# Redesigning a minibinder against a PemK/MazF family toxin

The target was a type II toxin-antitoxin system PemK/MazF family toxin from Lactobacillaceae.

Target sequence: MYHQGDIVLADLSPVVGHEQNGYRPLLIVSSNDFNEFTRLVKIVPITTTNNGFPLHLALPEHLKVHGFIMTEHERTLDLNQRPNRKVEECPEETLSQALDMIFDTYK

Starting binder: DAFEEALEELFELIEEDEEGELLEELILIFATSDGDDEVLYRKMSAFARKNGVDVSGFTLEQLNKLGNEVLQRALEAKQ

Structure prediction before any mutation:
Amino acid sequence: MYHQGDIVLADLSPVVGHEQNGYRPLLIVSSNDFNEFTRLVKIVPITTTNNGFPLHLALPEHLKVHGFIMTEHERTLDLNQRPNRKVEECPEETLSQALDMIFDTYK
Amino acid sequence: DAFEEALEELFELIEEDEEGELLEELILIFATSDGDDEVLYRKMSAFARKNGVDVSGFTLEQLNKLGNEVLQRALEAKQ
């Protein structure tokens, strides 16, 4: 079961298994109720590139995955159809900040 | 051929590692490569060498494909 706040490595290529470098770290931002009800997740990808863009949120340095959450790149995915593996959990403070930034893109 | 031999070798090493440390290392190689083929190539080259798998003569494309295939098989086997 996928949980809000999970950091997951998943193949995000357009055709699963067709791209040699399609695996990306992502943060699950959708609620547990949404995930269970729909069997989908809403995610934001994570990049190591620091370009100073205001909607990129830095991950805490102690995590296994390093980089920035790209809050402007929210997607809906069916992770049951893509190879994936949970890596770790995003700290609650960082998750809350990411959710606030995502919500700002809708208001 | 050399690609299939390397693929089987790496996959078997990962499957035989009961503690899952090799799979975790491979997962982090991809999670930290940021979609950069040269970064992935460098990290995959080091990973294969560390584990005694001969990838001499592999192009960037072959080695990156190797890493992707090993990872995909390992994730599918654990589902």
């Amino acid at each position: 079961m996928y949980h809000q706040g999970d950091i997951v490595l998943a193949d995000l290529s357009p055709v699963v298994g067709h791209e040699q470098n399609g695996y990306r770290p992502l943060l699950i931002v959708s609620s547990n109720d949404f995930n269970e009800f729909t069997r989908l997740v809403k995610i934001v990808p994570i990049t190591t590139t620091n370009n100073g863009f205001p909607l990129h949120l830095a991950l805490p340095e102690h995590l296994k995955v390093h980089g920035f959450i790209m809050t402007e790149h929210e997607r809906t995915l069916d992770l049951n159809q893509r190879p994936n593996r949970k890596v770790e959990e995003c700290p609650e403070e960082t998750l809350s900040q990411a959710l606030d930034m995502i919500f700002d893109t809708y208001k | 051929d050399a690609f299939e031999e390397a693929l089987e070798e790496l996959f078997e090493l990962i499957e035989e590692d009961e503690e899952g440390e090799l799979l975790e290392e491979l997962i982090l190689i991809f999670a930290t490569s940021d979609g950069d083929d040269e970064v992935l190539y460098r990290k995959m080259s080091a990973f294969a060498r560390k584990n005694g798998v001969d990838v001499s003569g592999f192009t960037l494309e072959q080695l990156n494909k190797l890493g992707n295939e090993v990872l995909q098989r390992a994730l599918e086997a654990k589902q």

All structures and binding effects described here were computed, and none were measured.

1. The first mutant was Q72G/L75I, both in the binder's helix 4. Q72 grazed the target's G17, Y23 and P83, while L75 lay against its Y23, P83, N84 and R85. The pair was predicted to destabilize the complex, so the starting binder remained the working design. G72 only brushed Y23, and I75 kept its neighbors except P83. Lost cover over that proline may have mattered, but the replacements could not be judged separately.

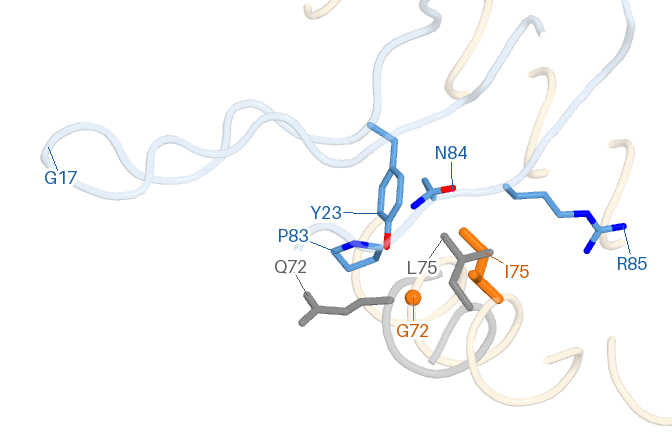
Q72G/L75I beside target G17, Y23, P83, N84 and R85, with old side chains in gray, new ones in orange and target residues in blue. Each close-up shows one of several predicted models, with close polar atoms joined by dashes; a bond that most other predictions lack is treated as absent in the text.

2. Next came I27V/E61K. I27, in helix 2, rested on target L9 and R85, and E61, in helix 4, skimmed target Q20. This mutant was predicted to stabilize the complex and became the working design. V27 kept the same partners, and K61 had no lasting contact. Binder E24 switched its salt bridge from target K64 to R85, while binder D34 lost its hydrogen bond to target T49. The smaller valine may have let helix 2 settle differently, though the charge reversal could also have contributed.

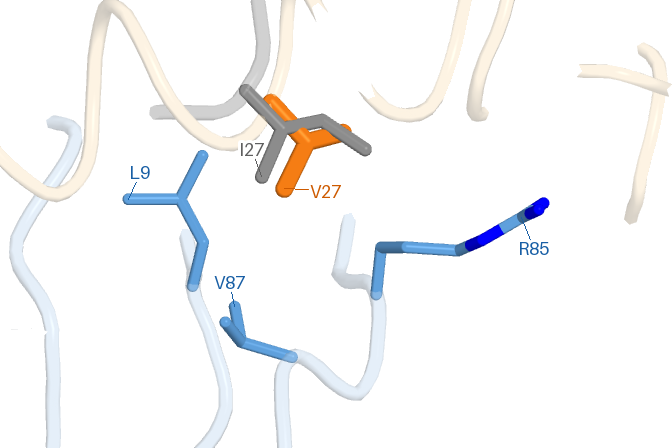
I27V with target L9, R85 and V87.

3. V27I/F30G/E76D changed the valine on target L9 and R85, the helix 2 phenylalanine on target L9 and Y23, and a helix 4 glutamate at the edge of target P83. It was predicted to destabilize the complex severely, and no reliable binding pose emerged. Isoleucine had already been accommodated at position 27, making F30G the main suspect: glycine removes a large hydrophobic surface and favors helices poorly.

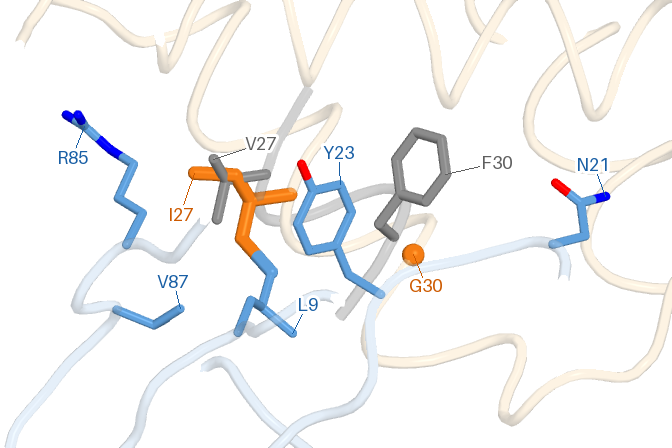
V27I and F30G with target L9, N21, Y23, R85 and V87.

4. G20N replaced a binder loop glycine that had no persistent contact with the target. The prediction was a more stable complex, and the replacement joined the working design. N20 only brushed target R85, which hardly explains the gain. Asparagine may have steadied the loop leading into helix 2.

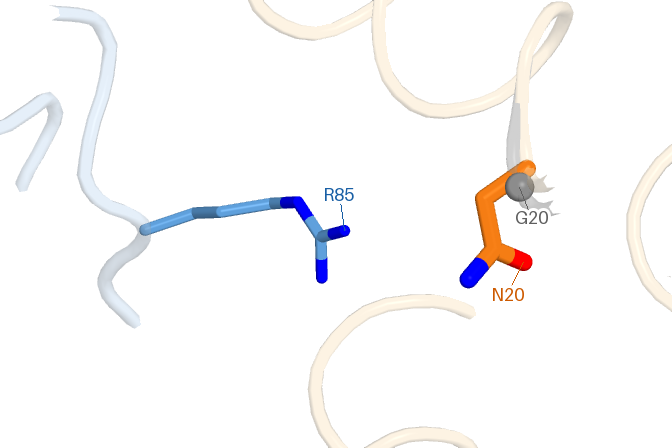
G20N near target R85.

5. In G35D/L75P, the old loop glycine lightly touched target N21 and R24, and the old leucine covered target Y23, P83, N84 and R85. A large destabilization was predicted, and the binder could not be placed with confidence. Proline lacks the backbone NH that a helix needs, so it probably disrupted helix 4. Aspartate may also have strained the loop.

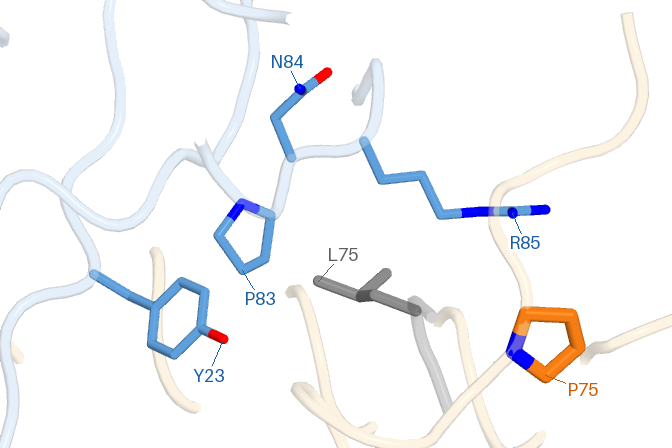
L75P laid onto the earlier design's pose, with target Y23, P83, N84 and R85.

6. F30Y/A31I altered neighbors in helix 2. F30 sat on target L9 and Y23, and A31 just reached target L9, P25, V65 and V87. Together they were predicted to destabilize the complex strongly. Y30 added a contact with N21, and I31 pressed against V65 and V87, but binder V27 came off target R85 and binder L28 off target K64. The extra bulk seems to have pushed the helix out of position, costing more than the new contacts offered.

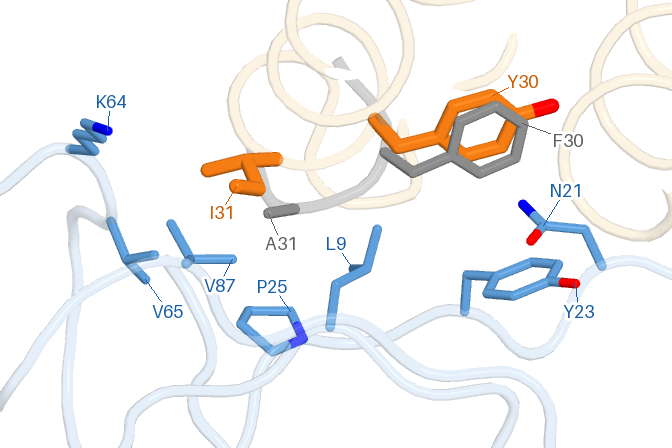
F30Y/A31I with target L9, N21, Y23, P25, K64, V65 and V87.

7. V27K/L28G/Q72N followed. V27 lay on target L9 and R85, L28 leaned on target K64, and Q72 grazed target Y23 and P83. The modelled complex was greatly destabilized, with no dependable pose. Lysine would put a positive charge beside a leucine and an arginine, while glycine would strip away the neighboring hydrophobic contact. Either could have undermined helix 2's fit.

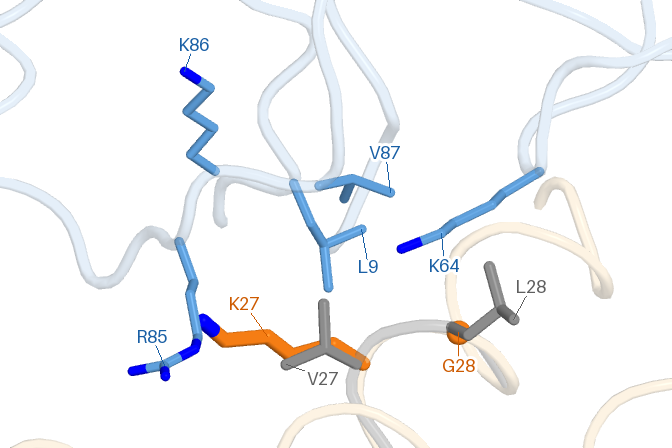
V27K and L28G laid onto the earlier design's pose, with target L9, K64, R85, K86 and V87.

8. E24D/K61D/R73E made the binder more acidic. E24 formed a salt bridge with target R85, K61 now skimmed target Q20, and R73, in helix 4, had no regular partner on the target. The combination was predicted to stabilize the complex, and all of it was carried forward. D24 kept the bridge to R85, D61 and E73 made no stable contacts, and binder D34 gained a salt bridge to target R24. Added negative charge plausibly suited this arginine-bearing surface, although no replacement could be credited individually.

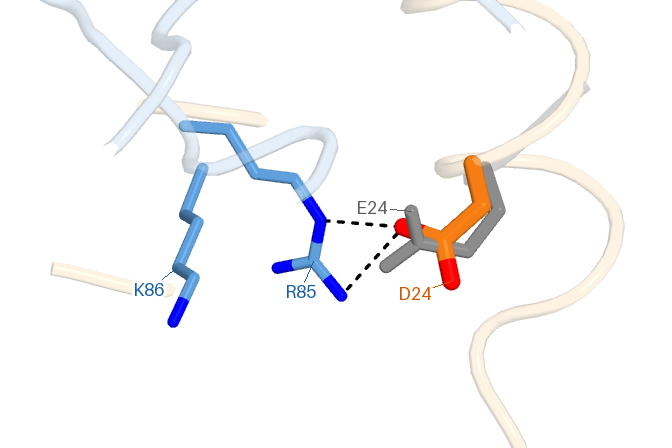
E24D with target R85 and K86.

9. L23Q exchanged a helix 2 leucine that rested against target R85. On its own, it was predicted to destabilize the complex sharply. Q23 did form a hydrogen bond to R85, but that apparently could not make up for the leucine's packing. Arginine has a long hydrocarbon stem, which can make a good partner for a nonpolar side chain.

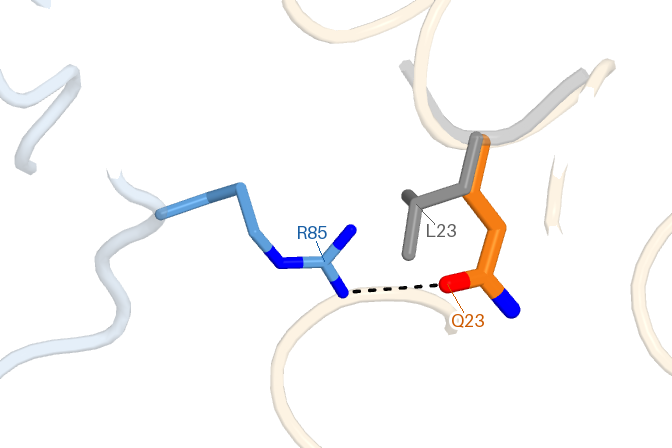
L23Q beside target R85.

10. A31G removed the methyl group that lightly touched target L9, P25 and V65. The complex was predicted to be less stable. G31 stayed near the same residues, but binder D34 lost its salt bridge to target R24. Glycine may have loosened helix 2 and the loop after it. Taken with the earlier isoleucine mutant, this suggested that alanine was a good size here.

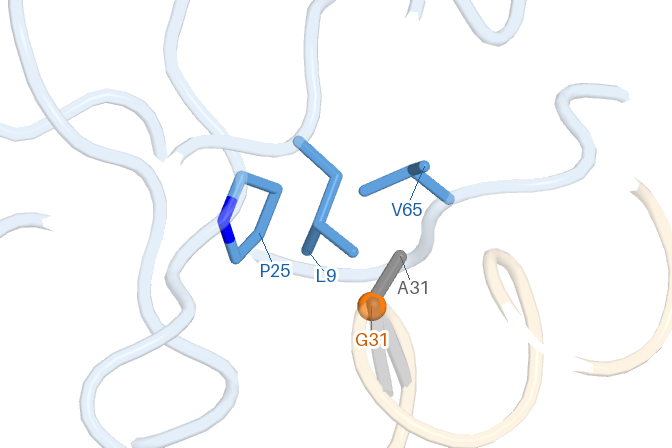
A31G with target L9, P25 and V65.

11. Q72G was then tested alone, removing a side chain that grazed target Y23 and P83. Predicted stability was essentially unchanged, and the working design kept its glutamine. G72 still brushed Y23, so the side chain seemed to contribute little. That cast some suspicion on L75I in the first mutant, although the surrounding binder had since changed.

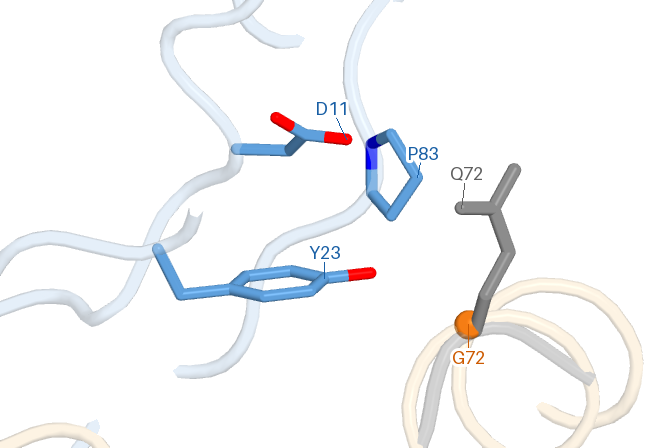
Q72G with target D11, Y23 and P83.

12. L23I/F30M/L75F swapped hydrophobic residues for others. L23 contacted target R85, F30 contacted target L9 and Y23, and L75 contacted target Y23, P83, N84 and R85. The predicted result was a heavily destabilized complex without a credible pose. Shape evidently mattered as well as hydrophobicity, but the altered branching, lost ring and added bulk could not be disentangled.

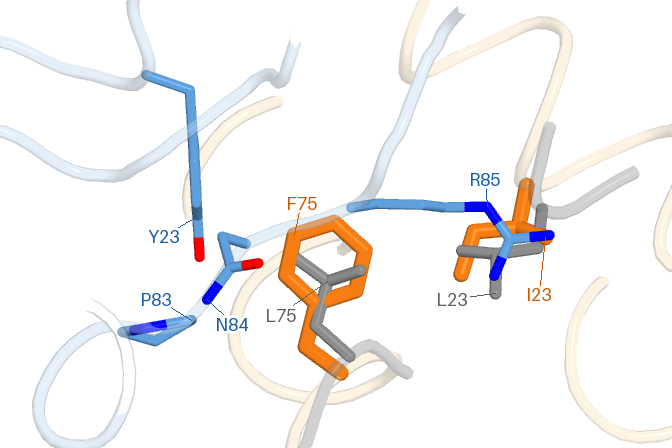
L23I and L75F with target Y23, P83, N84 and R85.

13. L23M/L40E/L75I revisited the leucines on target R85 and on the target's Y23, P83, N84 and R85 patch. It also changed L40 in helix 3, which then had no consistent target contact. This mutant was predicted to destabilize the complex substantially. M23 still lay on R85 and E40 found no partner, while I75 retained only P83 and N84. Binder D34 lost its salt bridge to target R24 and its hydrogen bond to the backbone of target T48. Those distant losses suggested a shifted binder, with no single replacement clearly responsible.

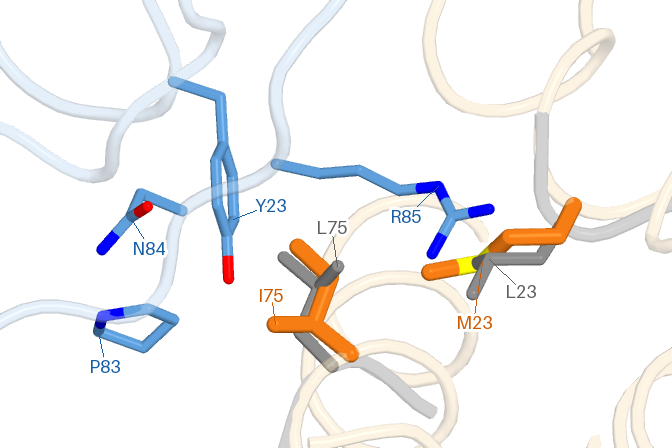
L23M and L75I with target Y23, P83, N84 and R85.

14. G35L/Q79W enlarged two loop residues. G35 had no steady hold on the target at this stage, and the terminal Q79 skimmed target L79, R82, P83 and N84. Destabilization was predicted. L35 met target G22 and R24, and W79 spread across target N80, Q81, R82 and P83. Binder N68 and E76 gained packing on target N21 and P83, respectively, and binder Q72 hydrogen-bonded to target Y23, while binder L75 left target N84. These mostly added contacts did not explain the outcome, though the loop may have needed glycine's flexibility.

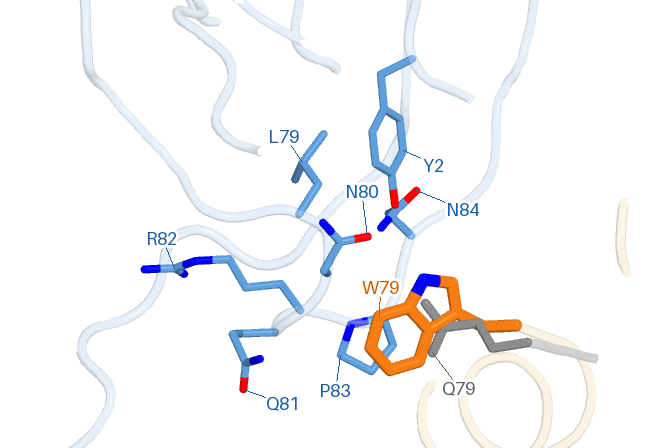
Q79W with target Y2, L79, N80, Q81, R82, P83 and N84.

15. T32A/L75I paired a helix 2 threonine, just within reach of target K64, with the leucine on target Y23, P83, N84 and R85. It was predicted to stabilize the complex and became the working design. A32 brushed target T48, and I75 sat on N84 and R85. Binder A31 settled onto target P25 and binder Q72 onto target P83, although the bridge from binder D34 to target R24 disappeared. Alanine's preference for helices may have helped. Since L75I had also appeared in less favorable mutants, its effect remained uncertain and may have depended on its companions.

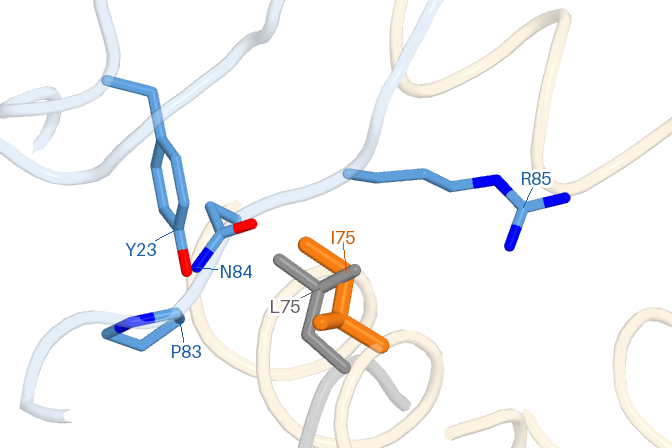
L75I with target Y23, P83, N84 and R85.

16. L71P replaced the helix 4 leucine that lay against target Y23. It was predicted to destabilize the complex drastically, and no convincing pose remained. Proline probably both distorted the helix and removed the leucine's cover over the tyrosine ring.

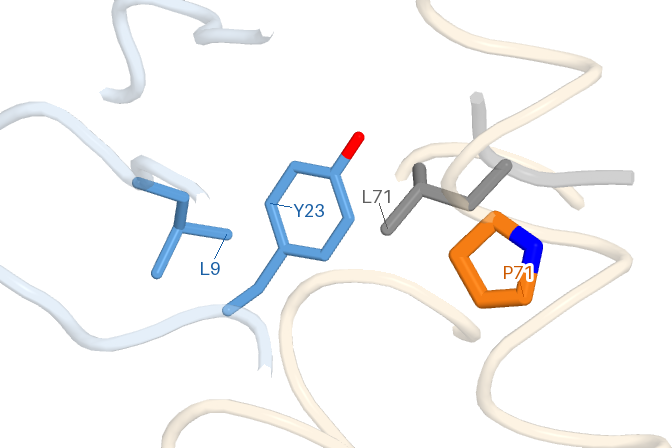
L71P with target L9 and Y23.

The best design overall came from mutant 15 and carried G20N/E24D/I27V/T32A/E61D/R73E/L75I. It was predicted to form a far more stable complex than the starting binder, with a confidently modelled interface.

Final binder: DAFEEALEELFELIEEDEENELLDELVLIFAASDGDDEVLYRKMSAFARKNGVDVSGFTLDQLNKLGNEVLQEAIEAKQ

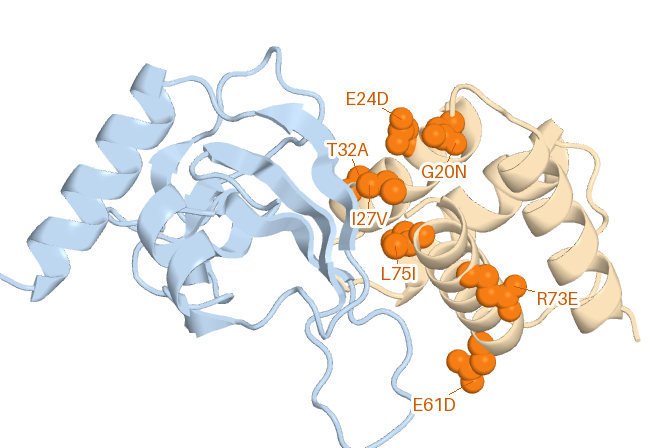
The whole final complex, with the target in pale blue, the binder in pale orange and side chains that differ from the start as orange spheres.

For this target, the predictions favor closely fitted nonpolar side chains around its L9, Y23 and R85. On binder helix 2, that means leucine at 23 against R85, valine at 27 against L9 and R85, leucine at 28 against K64, phenylalanine at 30 against L9 and Y23, and a small alanine at 31 against P25. On helix 4, it means leucine at 71 on Y23 and isoleucine or leucine at 75 on N84 and R85. The side chain at 72 appeared less important.

The favored polar contacts include an acidic binder residue at 24 paired with target R85, and binder D34 hydrogen-bonded to target T47 and T48. Binder G35, D37, L40 and N68 gather around target N21. D34, D37 and N68 were never replaced, so their roles rest on the modelled contacts alone. Asparagine at binder position 20 and a more acidic surface were also favored.

The predictions argue against proline in helix 4, glycine on the contact face of helix 2, and polar replacements at 23 or 27. Added bulk at 30, 31 and 35 also fared poorly, though only in combined mutants. A new contact was no guarantee of better predicted binding, particularly when it displaced packing already in place.